# Reading side-chain swaps in an antibody against a prophage protein

The starting design was an antibody Fv that sat across an acidic surface of its target, a prophage protein. Its heavy-chain CDR-H1 lay along a target loop, CDR-H3 reached between that loop and another, and the light chain met a neighboring helix.

Target sequence: MSTIIELHVERNEEGYWTHPDYSALFGDREVISQEEFQAWERKHGLESTITLLENDGDDEIRKRYFEDGETDISEWSPSKPNGEGWFIASIHDTEEGPVCVWLREARSNGE

Starting design: VH: QVQLQESGPGLVKPSQTLSLTCSFSGFPVDLLNASTGWIRQPSGKGLEWLAYILWFDPTRYNPSLKSRLTISKDTSKNQVSLKITSVTAADTAVYFCARHSLDEDDYWGQGTLVTVSS VL: DIQMTQSTSSLSASVGDRVTITCRASQRIKNFLAWYQQKPGKAVKLLIYYTDKLQSGVPSRFSGSGSGTDYTLTISSLQQEDFATYFCQQRRRYPRTFGQGTKLEIK

This is the structural model for those sequences.
Amino acid sequence: MSTIIELHVERNEEGYWTHPDYSALFGDREVISQEEFQAWERKHGLESTITLLENDGDDEIRKRYFEDGETDISEWSPSKPNGEGWFIASIHDTEEGPVCVWLREARSNGE
Amino acid sequence: QVQLQESGPGLVKPSQTLSLTCSFSGFPVDLLNASTGWIRQPSGKGLEWLAYILWFDPTRYNPSLKSRLTISKDTSKNQVSLKITSVTAADTAVYFCARHSLDEDDYWGQGTLVTVSS
Amino acid sequence: DIQMTQSTSSLSASVGDRVTITCRASQRIKNFLAWYQQKPGKAVKLLIYYTDKLQSGVPSRFSGSGSGTDYTLTISSLQQEDFATYFCQQRRRYPRTFGQGTKLEIK
Repeated sequence: MSTIIELHVERNEEGYWTHPDYSALFGDREVISQEEFQAWERKHGLESTITLLENDGDDEIRKRYFEDGETDISEWSPSKPNGEGWFIASIHDTEEGPVCVWLREARSNGE
Repeated sequence: QVQLQESGPGLVKPSQTLSLTCSFSGFPVDLLNASTGWIRQPSGKGLEWLAYILWFDPTRYNPSLKSRLTISKDTSKNQVSLKITSVTAADTAVYFCARHSLDEDDYWGQGTLVTVSS
Repeated sequence: DIQMTQSTSSLSASVGDRVTITCRASQRIKNFLAWYQQKPGKAVKLLIYYTDKLQSGVPSRFSGSGSGTDYTLTISSLQQEDFATYFCQQRRRYPRTFGQGTKLEIK
């Protein structure tokens, strides 16, 4: 099975980006089960976490997005999670606002 | 395909706890990029959202009811539940569960009437 | 929270009429607007999402339009089964607030 690797993040003009292999998981779907996602993670030896704009970034960016209705988040630099090896899988919009999905190699040998 | 069905007590006495359950069939309750939650409609009135669970597992509550609400998910039973404590007549309504996403279809249950009465 | 306003609470119309129902948001919602139909004692039925996308199985006489803060549901030729209450909902962000409803009645 192919291993998912870190790619250069090329955010579009509004600041969104999705890794091709992460995008391929969803195909044409928006919604998948947590079980399907966890199986994909296990298949590739990965673990994930997220950063939410709602809880991250400065007050001005959050105000523009959540109060003013702006979709441009190019000035948001999502905070990297604690620990080593995290790379971005996606910066995309959701009903709770923008999220940054982070991936890394799962901690092994004690699975 | 995907179907949601509400289950509730029908009649609840004032000051008691109202417990509601939403059962999913055709798809698991534990989803990415979708939320599952509860909306109510008092007789002859509009729709009021109550609570929802998001795919990354935080819960959100209507601020006007926040102290009385608890939403929870049971993946083994494929269910989402809502509890409302200290009910009054103002809590009499039809209660709906629903699954929403940003760009895909909604799924709503048929609704279950709960009457709060002595 | 984003407030949704349907300024008309009730409309009277006849079978065959063209009907327009409006909805206004308190801030821009970037076309994340849905329309629902509800008949008395029945479940809420999604008609339109993302302003103008027709839900599967909904008749083509229903259409939606709008942008920014102002949105419209149109029924091009009213049928007997279309007498109901219609709600808008914004889906731009939580909480996904609803308009108060517009009841469509037989003239």

Numbering runs sequentially along each chain, without an antibody scheme. Target Glu30 faced CDR-H1 and CDR-H3, while target Asp93, Glu95 and Glu96 formed salt bridges with antibody arginines.

All structures and effects on binding were computed, and none has been tested experimentally. Each mutant was made from and compared with the template, meaning the best design so far.

## 1. Heavy-chain Leu54Ala

Leu54 in CDR-H2 rested against target Glu96. Trimming it to alanine was predicted to be harmless, and the template stayed. Alanine still reached Glu96, suggesting that leucine's extra carbons added little.

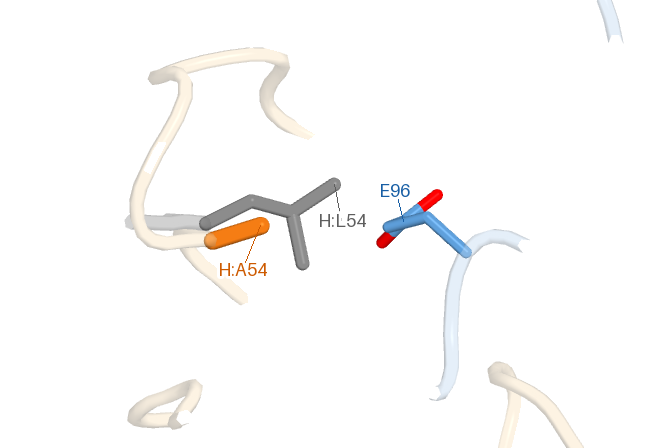
Heavy-chain Leu54Ala beside target Glu96, with the old side chain gray, the new one orange and target residues blue. Only one of the repeated predictions is pictured each time, with dashes for its possible hydrogen bonds; the text goes by what most predictions agree on, which may be fewer bonds.

## 2. Heavy-chain Leu102Lys

In CDR-H3, Leu102 touched target Thr94 and Glu95, and its backbone hydrogen-bonded to Glu30 and Glu95. Lysine left predicted binding about the same and was not kept. It gained a salt bridge to target Asp93 but lost the backbone bond to Glu95, possibly an even trade.

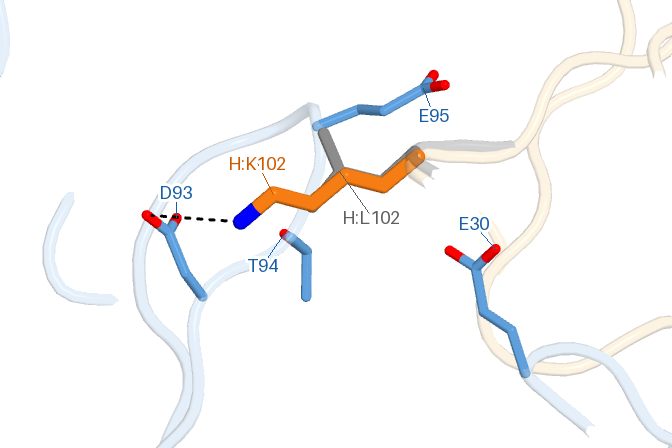
Heavy-chain Leu102Lys with target Glu30, Asp93, Thr94 and Glu95.

## 3. Heavy-chain Leu32Ile

Leu32 in CDR-H1 paired its backbone with that of target Ile32 and nestled against target Ile32, Gln34 and Phe37. The isoleucine mutant was superior by the score and became the template. It preserved those contacts and added target Phe26. Branching closer to the backbone probably fitted this hydrophobic patch better without adding volume.

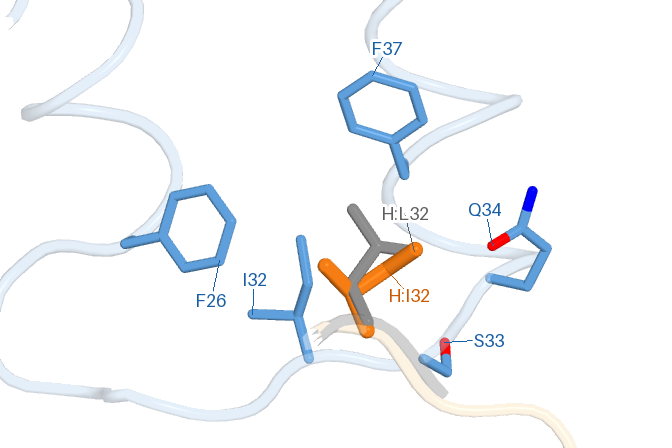
Heavy-chain Leu32Ile among target Phe26, Ile32, Gln34 and Phe37.

## 4. Light-chain Arg28Tyr

Arg28 in CDR-L1 formed a salt bridge with target Glu70. With tyrosine, the design was about as likely to bind, by the model, so arginine stayed. The ring only grazed target Glu67 and Asp68, implying that the bridge was dispensable.

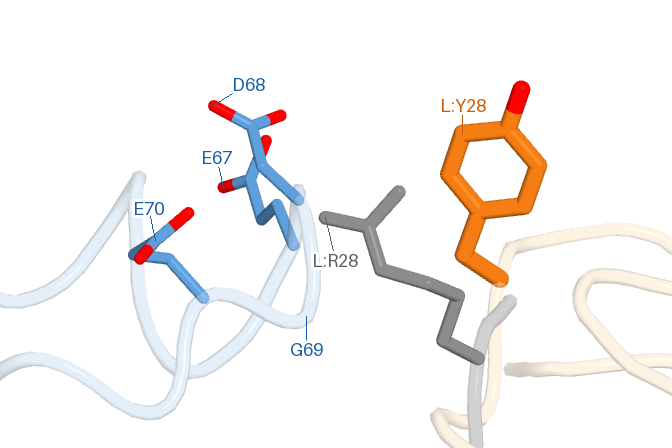
Light-chain Arg28Tyr near target Glu67, Asp68 and Glu70.

## 5. Heavy-chain Leu102Pro

In this template, Leu102 touched target Glu95 and bonded to Glu30 through its backbone. Proline was predicted to weaken binding greatly and was discarded. The model could not place the mutant reliably. Proline lacks an amide hydrogen and restricts the backbone, so it may have disrupted the loop's hold on Glu30.

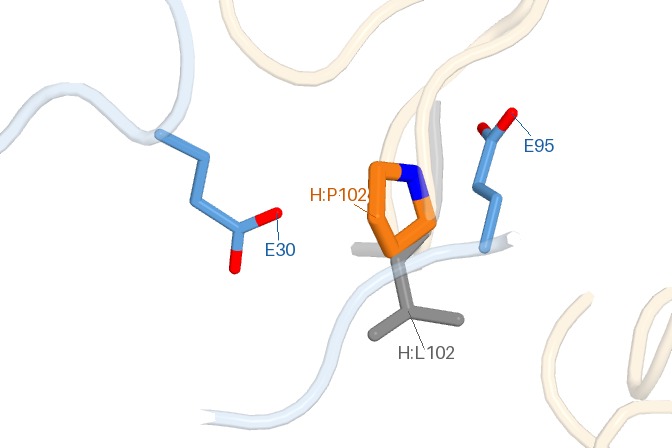
Heavy-chain Leu102Pro with target Glu30 and Glu95.

## 6. Heavy-chain Ser101Pro

Next door in CDR-H3, Ser101 hydrogen-bonded to target Glu30. The proline mutant was far inferior by the score and was dropped. No dependable pose emerged, but losing the hydroxyl and stiffening the loop were both plausible causes.

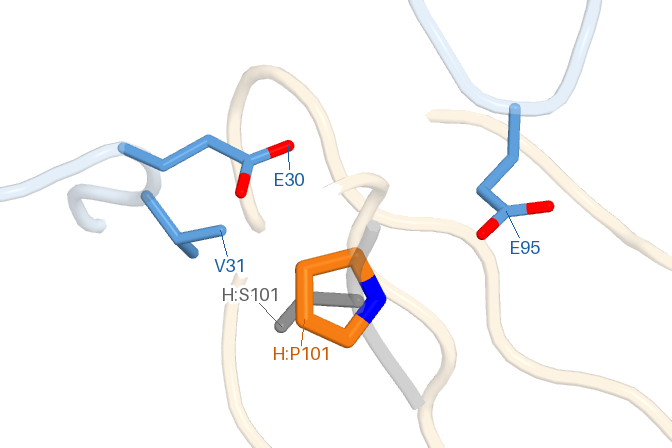
Heavy-chain Ser101Pro with target Glu30, Val31 and Glu95.

## 7. Heavy-chain Ile32Phe

Heavy-chain Ile32 lay against target Phe26, Ile32, Gln34 and Phe37. By the model, phenylalanine made the design much less likely to bind, and isoleucine remained. The new contacts were uncertain. A patch that accommodated leucine and isoleucine probably lacked room for a rigid aromatic ring.

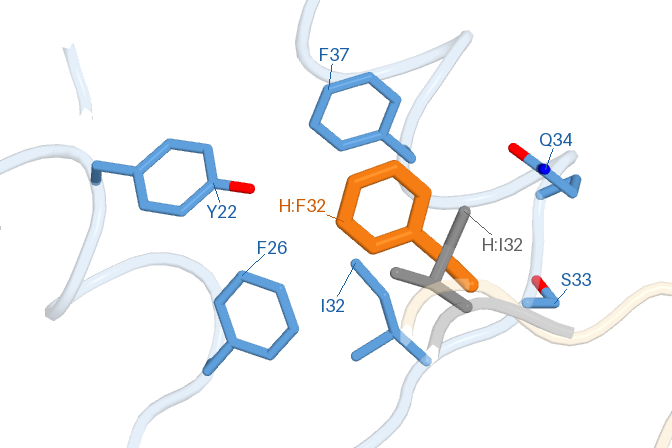
Heavy-chain Ile32Phe among target Tyr22, Phe26, Ile32 and Phe37.

## 8. Heavy-chain Leu31Ser

Leu31 in CDR-H1 leaned on target Val31. The swap to serine was predicted to be harmless, though it was not adopted. Serine merely brushed the target from Val31 to Gln34, so hydrophobic bulk here seemed to matter little.

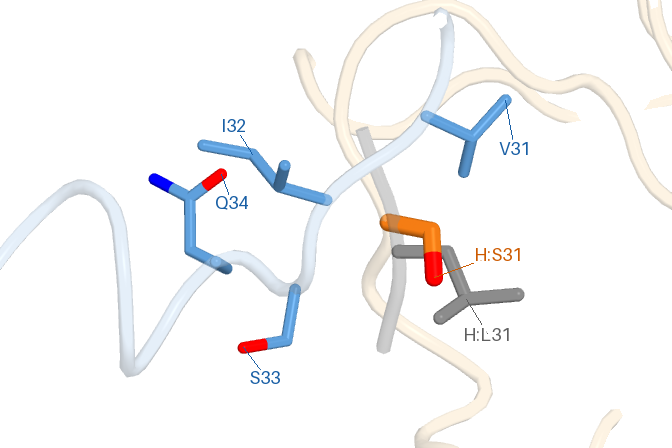
Heavy-chain Leu31Ser along target Val31 to Gln34.

## 9. Heavy-chain Ser101Lys

Lysine replaced the serine that hydrogen-bonded to target Glu30. The swap was predicted to be very harmful and was rejected, with no trustworthy complex to inspect. Although a positive charge might seem suited to glutamate, this result and the proline one suggested a need for a small hydrogen-bond donor.

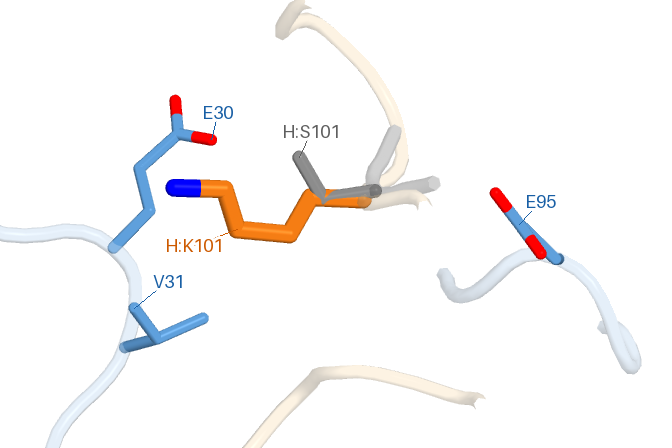
Heavy-chain Ser101Lys with target Glu30, Val31 and Glu95.

## 10. Heavy-chain Pro28Met

Pro28 in CDR-H1 touched target Ser33. The methionine mutant was comparable by the score, leaving the template unchanged. Methionine met the same serine while some contacts shifted elsewhere, so proline's ring was apparently unnecessary.

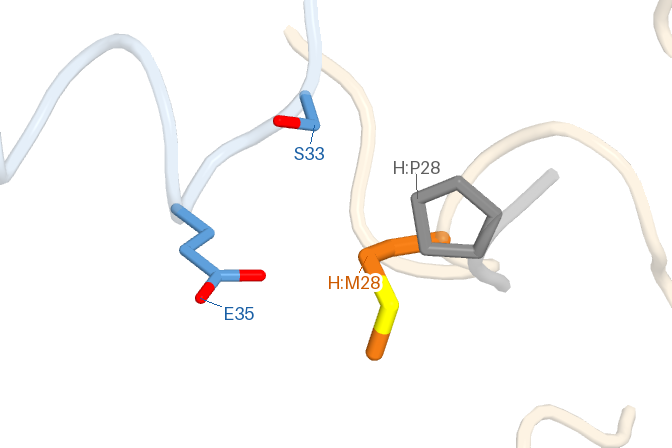
Heavy-chain Pro28Met near target Ser33 and Glu35.

## 11. Heavy-chain Leu54Phe

Leu54 still rested on target Glu96. Phenylalanine was predicted to strengthen binding and joined the template. Its ring covered target Thr94 as well as Glu96. Among other shifts, heavy-chain Ser35 gained a hydrogen bond to target Glu95 and heavy-chain Trp55 met target Ile50, while heavy-chain Phe56 left Glu96. The ring may have filled space that neither alanine nor leucine could.

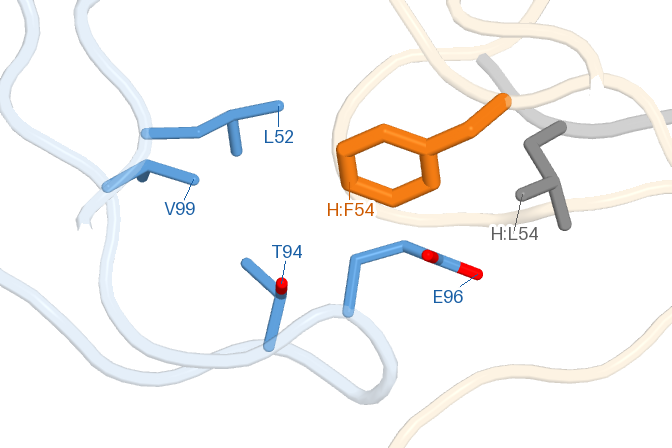
Heavy-chain Leu54Phe with target Leu52, Thr94, Glu96 and Val99.

## 12. Heavy-chain Leu102Thr

Leu102 now lay against target Asp93 and Thr94, keeping its backbone bond to Glu30. The threonine mutant was far less likely to bind, by the model, and was set aside. Its placement was unresolved. Since lysine was tolerated and proline was not, the position may need a longer side chain that leaves the backbone uncrowded.

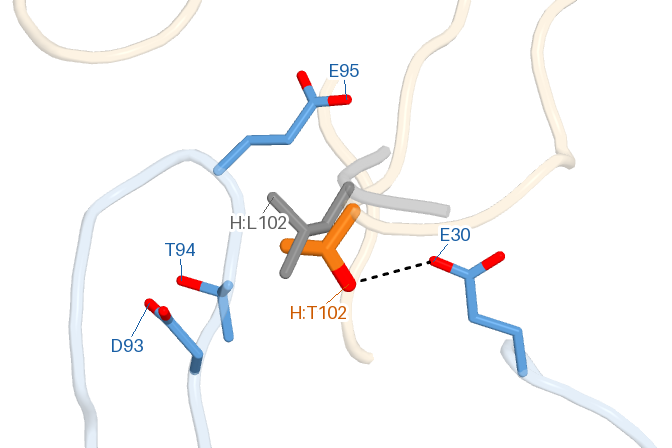
Heavy-chain Leu102Thr with target Glu30, Asp93, Thr94 and Glu95.

## 13. Heavy-chain Asn33Val

Asn33 in CDR-H1 hydrogen-bonded to target His92 and the backbone of target Glu30. Valine was predicted to weaken binding sharply, so asparagine stayed. No convincing arrangement was found. Valine's side chain cannot hydrogen-bond, which likely broke this link between separate stretches of the target.

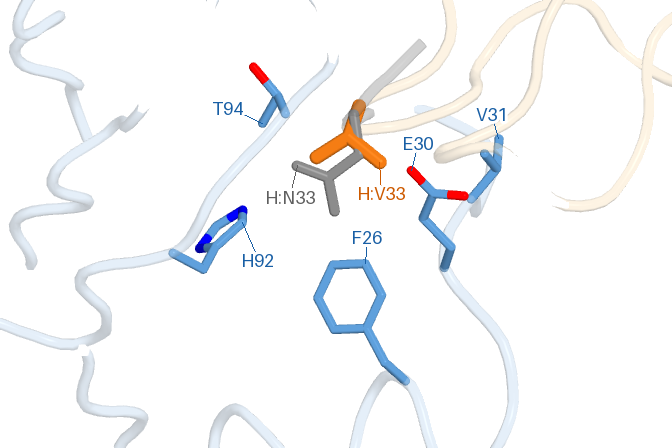
Heavy-chain Asn33Val, laid onto the earlier design's pose, with target Phe26, Glu30 and His92.

## 14. Heavy-chain His100Ser

His100 in CDR-H3 made only glancing contact with target Glu95. Serine was neutral by the score and was not carried forward. It formed a hydrogen bond to Glu95, which perhaps only repaid the cost of displacing water.

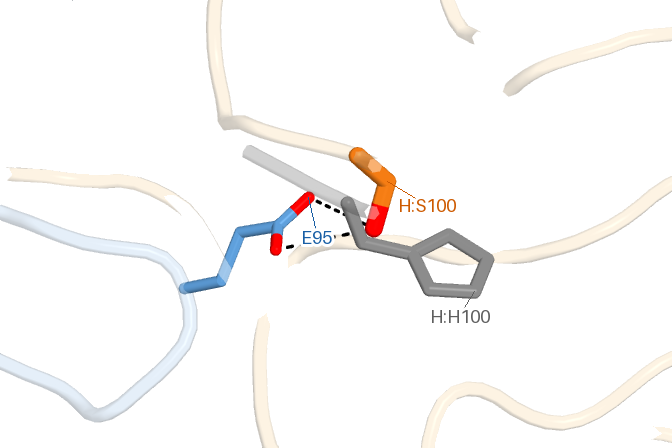
Heavy-chain His100Ser beside target Glu95.

## 15. Heavy-chain Phe56Gly

Phe56 in CDR-H2 sat against target Ile50. Removing its side chain was predicted to be harmless, and the template stood. Glycine made no lasting target contact, suggesting that this ring had contributed little.

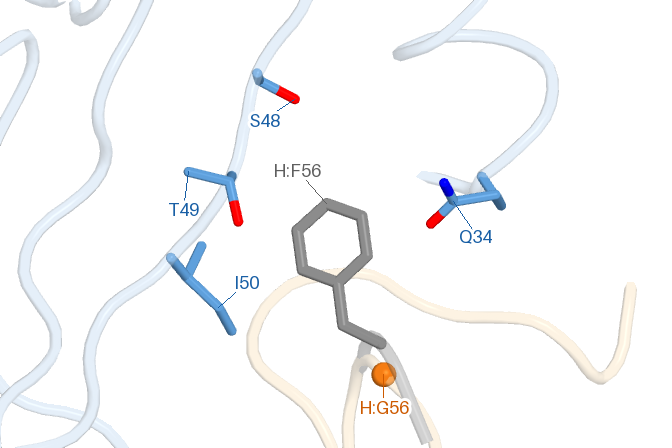
Heavy-chain Phe56Gly near target Gln34, Ser48, Thr49 and Ile50.

## 16. Light-chain Tyr94Asn

Tyr94 in CDR-L3 leaned against target Glu96. The asparagine mutant was far superior by the score and became the template. Asn94 hydrogen-bonded to Glu96 and settled against target Glu95, restoring a backbone-to-backbone bond lost with heavy-chain Leu54Phe. Heavy-chain His100 also gained a hydrogen bond to Glu95. The compact amide probably let the antibody fit this acidic loop more closely.

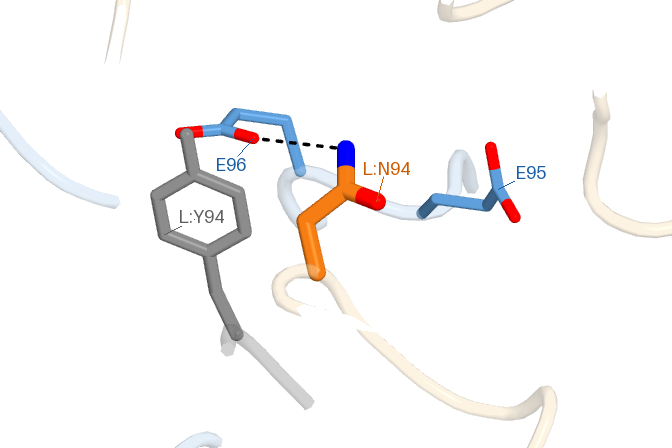
Light-chain Tyr94Asn with target Glu95 and Glu96, the old binder laid onto the new pose.

## 17. Heavy-chain Asp103Leu

Asp103 in CDR-H3 bonded to target Glu30 through its backbone, bringing like charges close together. Leucine made no clear difference to predicted binding and was not retained. It kept the bond and rested against Glu30, so the backbone seemed to count for more than the charge.

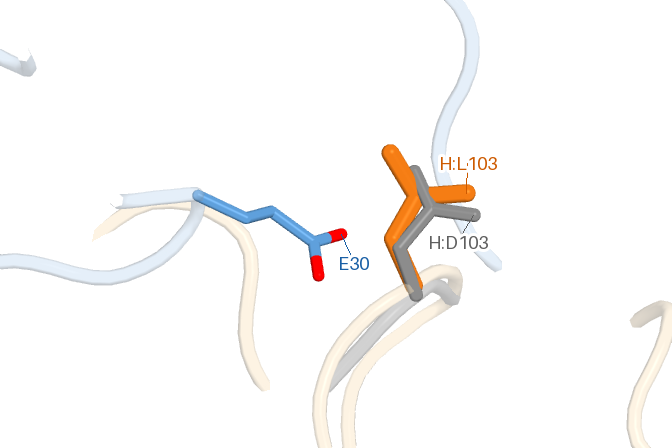
Heavy-chain Asp103Leu beside target Glu30.

## 18. Light-chain Arg28Gln

In this template, Arg28 only skimmed target Asp68 and Gly69. The glutamine mutant was about equally likely to bind, by the model, and the template held. Glutamine touched Gly69, apparently too peripheral a contact to matter.

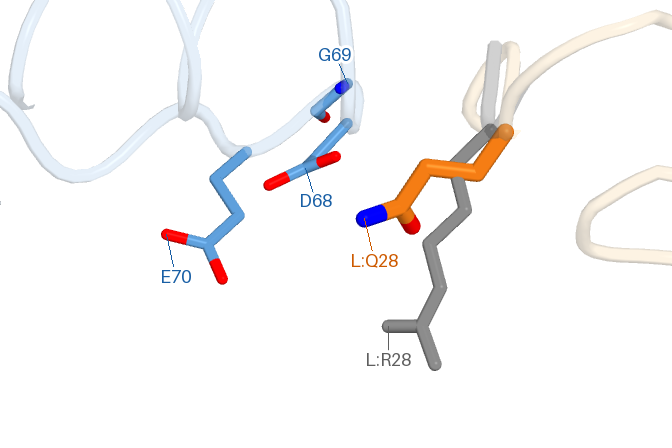
Light-chain Arg28Gln near target Asp68, Gly69 and Glu70.

## What the target wants from a binder

The best design was mutant 16, combining heavy-chain Leu32Ile/Leu54Phe with light-chain Tyr94Asn. It was far superior to the start by the score, and its interface was confidently predicted.

Final design: VH: QVQLQESGPGLVKPSQTLSLTCSFSGFPVDLINASTGWIRQPSGKGLEWLAYIFWFDPTRYNPSLKSRLTISKDTSKNQVSLKITSVTAADTAVYFCARHSLDEDDYWGQGTLVTVSS VL: DIQMTQSTSSLSASVGDRVTITCRASQRIKNFLAWYQQKPGKAVKLLIYYTDKLQSGVPSRFSGSGSGTDYTLTISSLQQEDFATYFCQQRRRNPRTFGQGTKLEIK

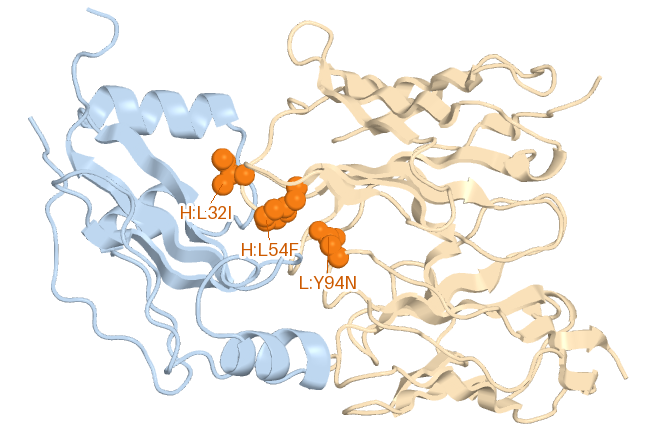
The final complex, target pale blue and binder pale orange, with side chains that differ from the start as orange spheres.

The predictions favored closely fitted hydrophobic side chains: isoleucine at heavy-chain 32 against target Phe26 and Phe37, and phenylalanine at heavy-chain 54 over target Thr94 and Glu96. Around the target's glutamates they favored compact, neutral hydrogen-bonding groups, with heavy-chain Asn33 and Ser101 at Glu30 and light-chain Asn94 at Glu95 and Glu96. Heavy-chain 102 suited a long side chain, either leucine or lysine.

Heavy-chain 28, 31, 56, 100 and 103 and light-chain 28 tolerated the swaps tried. In the heavy chain, the predictions argued against proline at 101 or 102, lysine at 101, threonine at 102, valine at 33 and phenylalanine at 32. Even on this acidic surface, they favored shape and well-placed hydrogen bonds over added positive charge.